User: The target is a rhodanese-related sulfurtransferase from Candidatus Nanohaloarchaeota: MDTITTEELQQLKDSGKPFRLVDVLSIDHFQEEHIQGAVNLPLSDIASEAMDRFDMNDEIIVYCKDKECSASPKAAAKLESIGFQNVKDYEEGLKGWKNAGKPTES

The starting binder is a nanobody: QVQLVESGGGLVQAGASLRLSCAASGSIDIDRVRMYGWYRQAPGKQRELVAAIRSRNGNTNYADSVKGRFTISRDRAKNMVYLQMNSLKPEDTAVYYCNFLWLDGDEVYRSWGQGTQVTVSS

Co-folded model of the target and the binder:
Amino acid sequence: MDTITTEELQQLKDSGKPFRLVDVLSIDHFQEEHIQGAVNLPLSDIASEAMDRFDMNDEIIVYCKDKECSASPKAAAKLESIGFQNVKDYEEGLKGWKNAGKPTES
Amino acid sequence: QVQLVESGGGLVQAGASLRLSCAASGSIDIDRVRMYGWYRQAPGKQRELVAAIRSRNGNTNYADSVKGRFTISRDRAKNMVYLQMNSLKPEDTAVYYCNFLWLDGDEVYRSWGQGTQVTVSS
Repeated sequence: MDTITTEELQQLKDSGKPFRLVDVLSIDHFQEEHIQGAVNLPLSDIASEAMDRFDMNDEIIVYCKDKECSASPKAAAKLESIGFQNVKDYEEGLKGWKNAGKPTES
Repeated sequence: QVQLVESGGGLVQAGASLRLSCAASGSIDIDRVRMYGWYRQAPGKQRELVAAIRSRNGNTNYADSVKGRFTISRDRAKNMVYLQMNSLKPEDTAVYYCNFLWLDGDEVYRSWGQGTQVTVSS
């Protein structure tokens, strides 16, 4: 399981390289607040929907609420089991992003 | 139980073509298979995805190293999956495995064949 730090995620966003930032919590949590540029795909929908929404070769970064949230490591493992080739878990999640003073949206 | 058997491998010269076949037997609930794939493993390396085709819409994905040279296809009526390999290179030398991906609720399962050897000499 590969992970990515807050600074690495910021560097990736600054680079302009394409990637998928995926909030794996419910649509209600996503609509309340999410990391700028994220899309929503709840953990429970990954098996049925991920193959239709993403390319197997996409750079995909998953996150949830904070370091104690287990949804994002589970989401990463599920994506890898399906065959996605470039998956990382942003373990610090929305909380870590906000604590670093970085932008969110609603 | 599903049994997958690959065939069509062999020793060929660089630039040649091969067509791999994967036959599935046993009881198959076709509605639960979501993806058909070919993986390969060279000596000392990890197994890697080569090509995949999604069961419902037929969309395909390929490893960058094989794009434009390999084509995955399937015959749904015969439960067969194929890999047409054109313009073969020594780097394509590996054991090739057929794979079916199954869903049961949100659980992901895989069925694997025993593999077929492809050797490409320069």

How does it sit on the target?

Advisor: All structures and binding effects here are computed predictions, not measurements. Numbering runs sequentially along each chain, without an antibody scheme.

From CDR1 and CDR2, binder Arg34, Met35 and Arg54 gather around target Met51, while binder Met35 and Asn61 meet target Met56. CDR3 covers Ala47, Lys78, Ser81 and Ile82 on the target's helices.

User: Binder Arg54 touches target Met51, Leu101 rests on target Ile82, and Arg110 hydrogen-bonds to the target backbone at Ser81 and Ile82. What would you anticipate from Arg54Asn/Leu101Phe/Arg110His?

Advisor: A predicted improvement, making this mutant the parent sequence for subsequent mutations. Asn54 hydrogen-bonds to target Asp52 and the Met51 backbone, Phe101 spans target Met51 and Ile82, and His110 keeps the Ser81 bond. The larger ring may cover more hydrophobic surface, though no mutation can be credited alone.

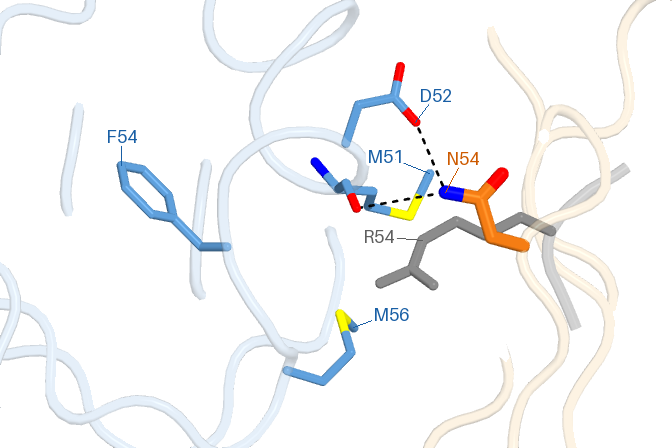
Arg54Asn near target Met51, Asp52 and Phe54, with the old side chain gray, the new one orange and target residues blue. Only one of the repeated predictions is pictured each time, with dashes for its possible hydrogen bonds; some don't hold up in repeat predictions, and the text doesn't count them.

User: Binder Val33 and Asn59 have no steady target contact. What consequence does Val33Gly/Asn59Arg have?

Advisor: Predicted binding becomes stronger, and both mutations carry forward. Gly33 still lacks a partner, but Arg59 hydrogen-bonds to the target backbone at Met51 and Phe54, and binder Asn57 bonds to target Asp52. Arginine's reach plausibly helps, although glycine may also contribute.

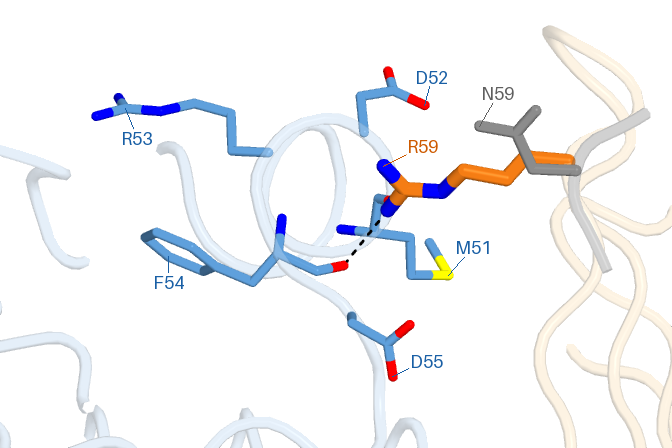
Asn59Arg beside target Met51 through Asp55.

User: Binder Asp106 bonds through its backbone to target Lys78, and Val108 touches target Ile82. Does Asp106Arg/Val108Ile leave binding intact?

Advisor: No, it impairs modelled binding, so the parent sequence stays. Ile108 meets target Ala47, Lys78 and Ile82, but Arg106 only grazes the target and loses the backbone bond. A positive charge near Lys78 may be unwelcome.

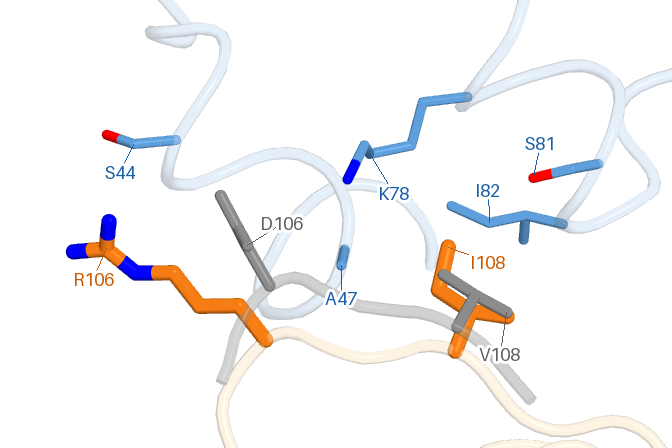
Asp106Arg/Val108Ile with target Ala47, Lys78 and Ile82.

User: Binder Thr60 makes no lasting target contact. How does Thr60Ile affect the thermodynamic favourability of binding?

Advisor: It goes down in the prediction, and the mutation is dropped. Ile60 has no steady partner either, so contacts don't explain the decline.

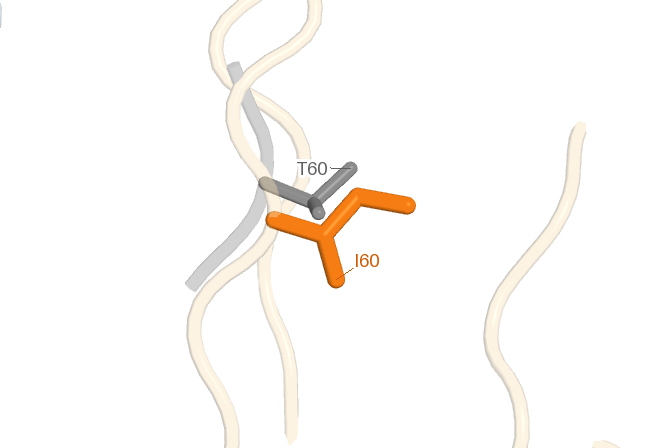
Thr60Ile, with no target residue close enough to draw.

User: Binder Asn61 lies against target Met56. If you tried Asn61Leu, what would you expect?

Advisor: A large predicted decline, so Asn61 stays. The mutant cannot be placed confidently on the target. Leucine is similar in size but its side chain cannot hydrogen-bond, suggesting that this site needs the polar amide.

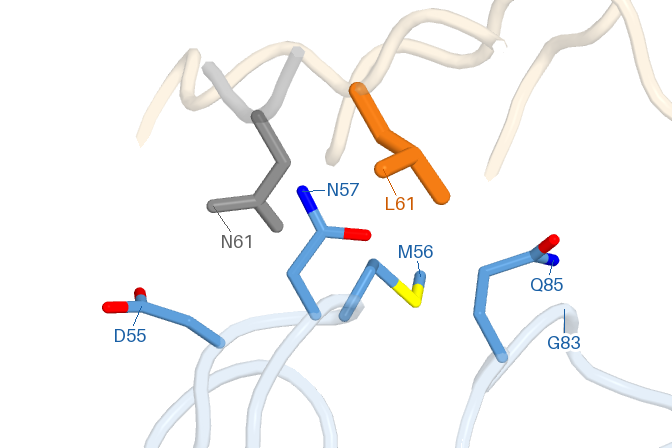
Asn61Leu near target Asp55, Met56 and Asn57.

User: Binder Arg59 bonds to the target backbone at Met51 and Phe54, and Leu103 touches target Ala47 and Ser48. What does Arg59Tyr/Leu103Tyr do to binding?

Advisor: It is predicted to become weaker, and neither mutation is kept. Tyr103 retains leucine's partners, but Tyr59 merely brushes target Asp52, and binder Val108 leaves target Ile82. Losing arginine's backbone bonds is a plausible cause.

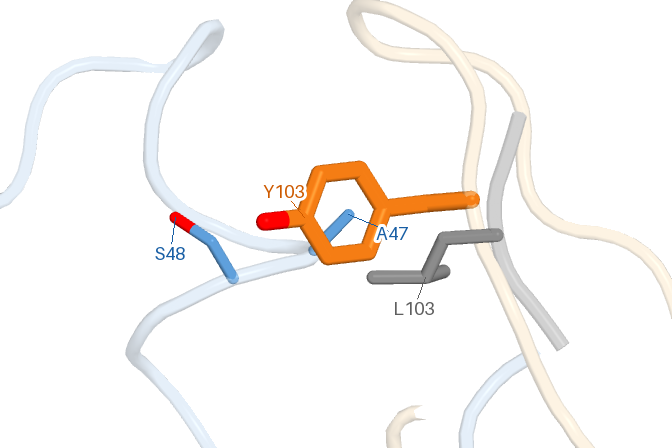
Leu103Tyr beside target Ala47 and Ser48.

User: Binder Asn57 hydrogen-bonds to target Asp52. Does binding survive Asn57Thr?

Advisor: Yes, and it is predicted to improve, so Thr57 joins the parent sequence. Threonine only skims Asp52, and binder Arg34 and Arg56 lose their salt bridges to it. However, binder Asn61 gains bonds to the target backbone at Met51 and Phe54, so the benefit may come from how CDR2 settles.

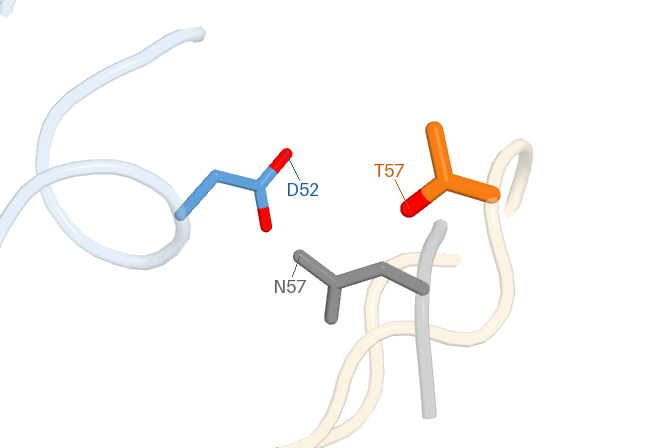
Binder Asn57Thr beside target Asp52.

User: Binder Ala52 grazes target Met56, Asp106 bonds to target Lys78, and Val108 touches target Lys78 and Ile82. How does Ala52Phe/Asp106Trp/Val108Asn affect the favourability of binding?

Advisor: Computed favourability falls steeply, and the mutant is discarded. No reliable arrangement emerges. Two bulky rings may crowd the interface, or asparagine may suit the hydrophobic contact poorly.

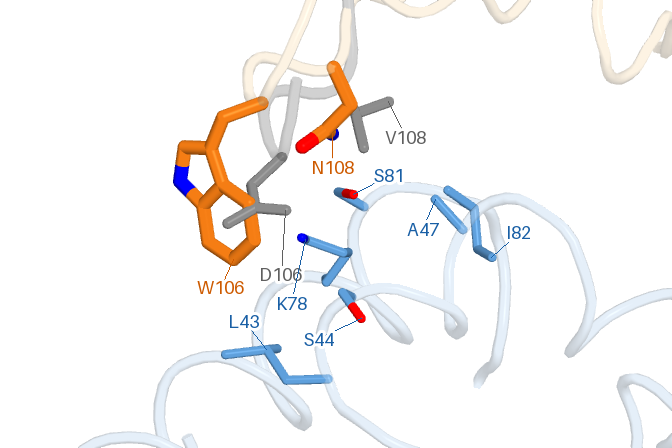
Asp106Trp/Val108Asn laid onto the parent's pose, near target Ala47, Lys78 and Ile82.

User: Binder Met35 rests against target Met51. What outcome would you anticipate for Met35Leu?

Advisor: A large decline in predicted binding, so Met35 remains. The mutant's placement is uncertain. Although both residues are hydrophobic, branched leucine may not fit where flexible methionine does.

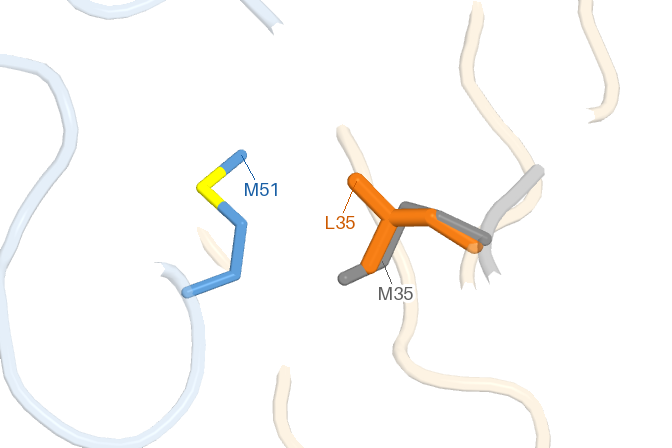
Met35Leu beside target Met51.

User: Binder Arg32 and Arg56 currently lack steady target contacts. What follows from Arg32His/Arg56Val?

Advisor: Modelled binding becomes stronger, giving a new parent sequence. Neither new residue steadily engages the target, but binder Thr57 gains a hydrogen bond to target Asp52. The effect may be indirect, through loop shape.

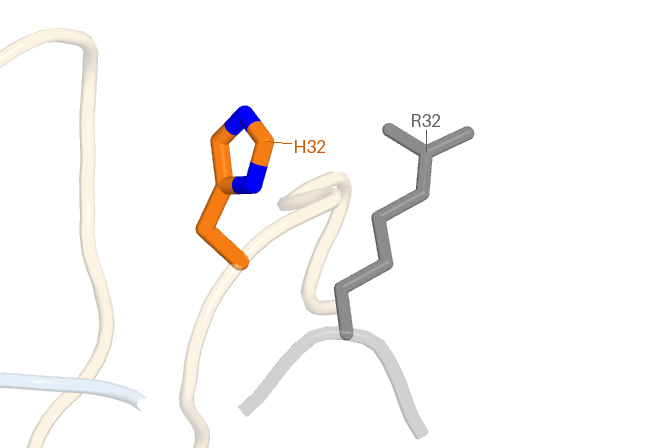
Arg32His, with the old binder laid onto the new pose and no target residue close enough to draw.

User: Binder His110 hydrogen-bonds to the backbone of target Ser81. Does His110Asn leave binding intact?

Advisor: No, it severely impairs predicted binding, and His110 is retained. No dependable pose is found. Asparagine can also donate a hydrogen bond, but may be too short to make this one.

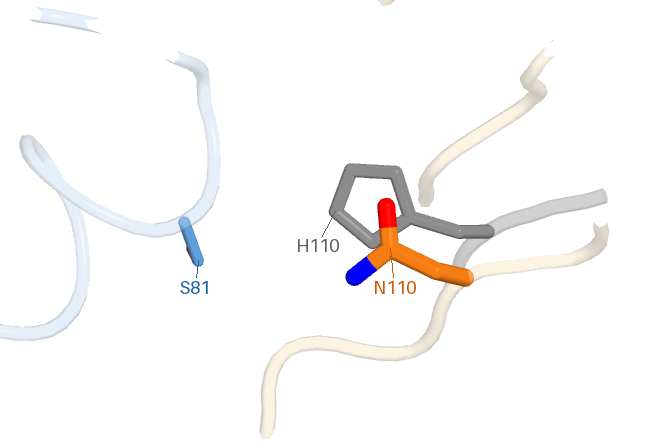
His110Asn beside target Ser81.

User: Binder Gly33 has no steady partner, Met35 touches target Met51, and Phe101 touches target Ala47 and Ile82. How does favourability respond to Gly33Val/Met35Leu/Phe101Leu?

Advisor: It drops sharply in the prediction, so the parent sequence stands. The pose shifts: both leucines find hydrophobic partners and Val33 has none, while binder Leu49 loses target Met51 and Gly83. Met35Leu was damaging alone, making it a likely contributor.

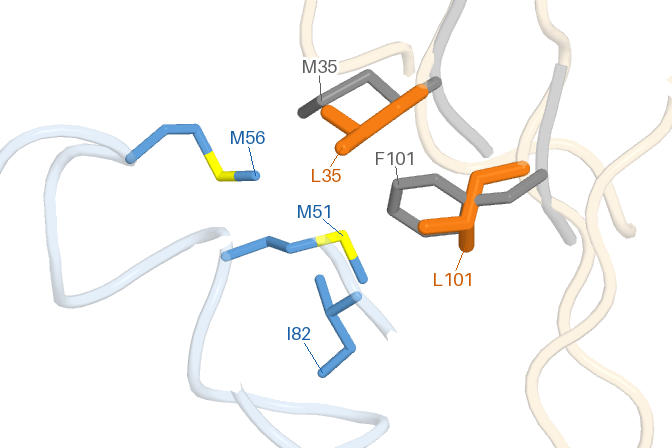
Met35Leu/Phe101Leu near target Met51, Met56 and Ile82, with the old binder laid onto the new pose.

User: Binder His32 has no persistent target contact. What would you expect from reverting it with His32Arg?

Advisor: Essentially no predicted change, and His32 stays. Arg32 also lacks a partner. This suggests that Arg56Val supplied the earlier paired gain.

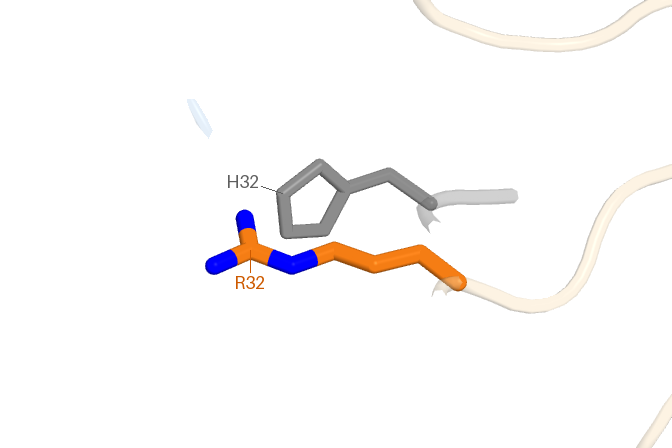
His32Arg, with no target residue within drawing range.

User: Binder Thr57 bonds to target Asp52, Phe101 meets target Ala47 and Ile82, and Val108 meets target Lys78. What consequence does Thr57Asn/Phe101Leu/Val108Ile have?

Advisor: Computed binding becomes weaker, and the mutant is set aside. Binder Asn57 keeps the Asp52 bond and Ile108 gains contacts, but Leu101 loses Ala47, and binder Asn61 loses its bond to target Phe54. Undoing the helpful Asn57Thr probably contributes.

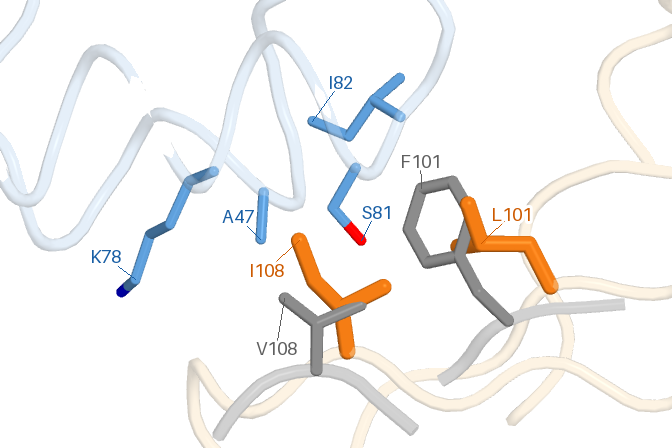
Phe101Leu/Val108Ile with target Ala47, Lys78 and Ile82.

User: Binder Gly33 lacks a partner, Asn54 bonds to target Asp52, and Asp106 bonds to target Lys78. Does Gly33Gln/Asn54Lys/Asp106Asn preserve binding?

Advisor: No, predicted binding suffers greatly, and nothing carries forward. Lysine might seem a good match for Asp52, but without a trustworthy pose, contacts cannot show which mutation is responsible.

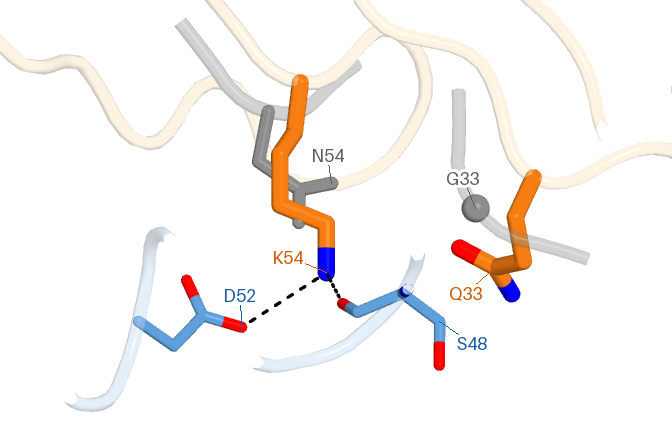
Gly33Gln/Asn54Lys near target Ser48 and Asp52.

User: Binder Arg59 now lies against target Asp52, and Phe101 against target Ala47 and Ile82. How is favourability affected by Arg59Tyr/Phe101Leu?

Advisor: It is predicted to go far down, leaving the parent sequence unchanged. Tyr59 only brushes target Asp55, Leu101 touches target Met51 and Ile82, and binder Leu49 again loses target Met51 and Gly83. Both mutations appeared in earlier declines, so either or both may disturb the binder's seating.

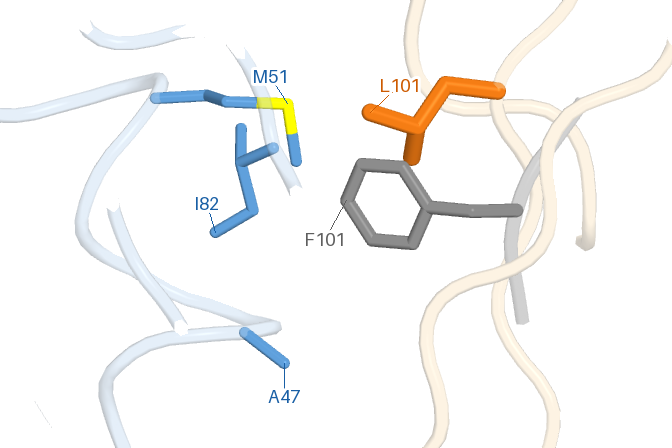
Phe101Leu with target Ala47, Met51 and Ile82.

User: Binder Asn54 both touches and hydrogen-bonds to target Asp52. If you tried Asn54Met, what would you anticipate?

Advisor: Essentially no change in modelled binding, so Asn54 stays. Met54 lies against target Met51 and Asp52, and binder Arg59 regains a bond to the Met51 backbone. These gains may offset the lost Asp52 bond and other lost contacts.

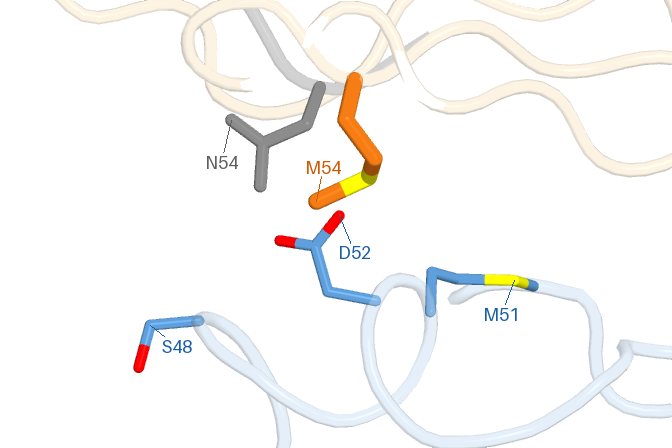
Asn54Met near target Ser48, Met51 and Asp52.

User: Binder Gly33 has no steady contact, Val108 touches target Lys78, and His110 bonds to target Ser81. What does Gly33Leu/Val108Ser/His110Thr do to binding?

Advisor: It is predicted to become much weaker, and the mutant is dropped. Its position on the target is unresolved. Losing histidine is a plausible cause, given His110Asn, though the other mutations may add to the damage.

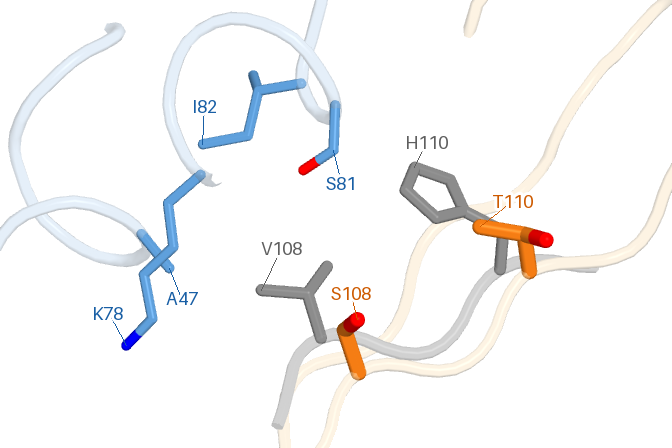
Val108Ser/His110Thr near target Lys78, Ser81 and Ile82.

User: Which design comes out best overall?

Advisor: The last parent sequence, predicted to bind far better than the start: QVQLVESGGGLVQAGASLRLSCAASGSIDIDHGRMYGWYRQAPGKQRELVAAINSVTGRTNYADSVKGRFTISRDRAKNMVYLQMNSLKPEDTAVYYCNFFWLDGDEVYHSWGQGTQVTVSS

It carries Arg32His/Val33Gly/Arg54Asn/Arg56Val/Asn57Thr/Asn59Arg/Leu101Phe/Arg110His, and its interface is modelled with confidence.

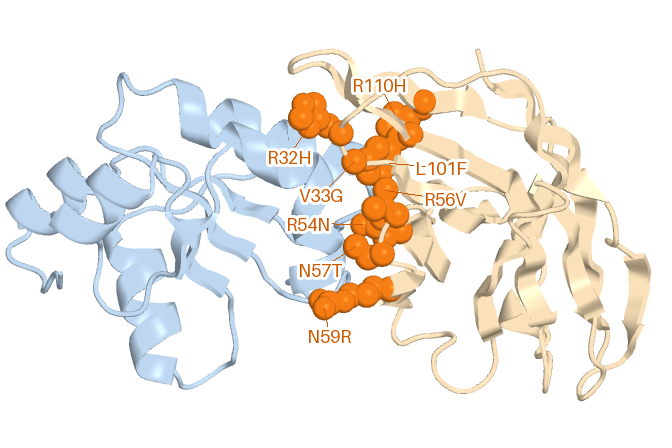
The final complex, with the target pale blue, the binder pale orange and side chains that differ from the start as orange spheres.

User: What does this target want from a binder?

Advisor: The predictions favour hydrophobic cover for target Ala47, Met51, Met56 and Ile82, supplied by the binder's flexible Met35, aromatic Phe101, and Leu49 and Leu103. Around that patch, they favour polar side chains that reach the target backbone: binder Asn61 at Met51, Phe54 and Met56, and binder His110 at Ser81.

Binder Asn54, Thr57 and Arg59 surround target Asp52, with threonine preferred over asparagine at 57 and methionine tolerated at 54. Binder Asp106 and Val108 hold target Lys78. In the framework, Tyr62 and Asp64 bond to target Asn57, and Lys67 forms a salt bridge with target Asp55.

The clearest binder mutations to avoid are Met35Leu, Asn61Leu and His110Asn, each with a large predicted cost alone, and Thr60Ile, with a smaller one. Tyrosine at 59, leucine at 101 and replacements at 106 or 108 also look unfavourable, though that evidence comes only from combined mutations.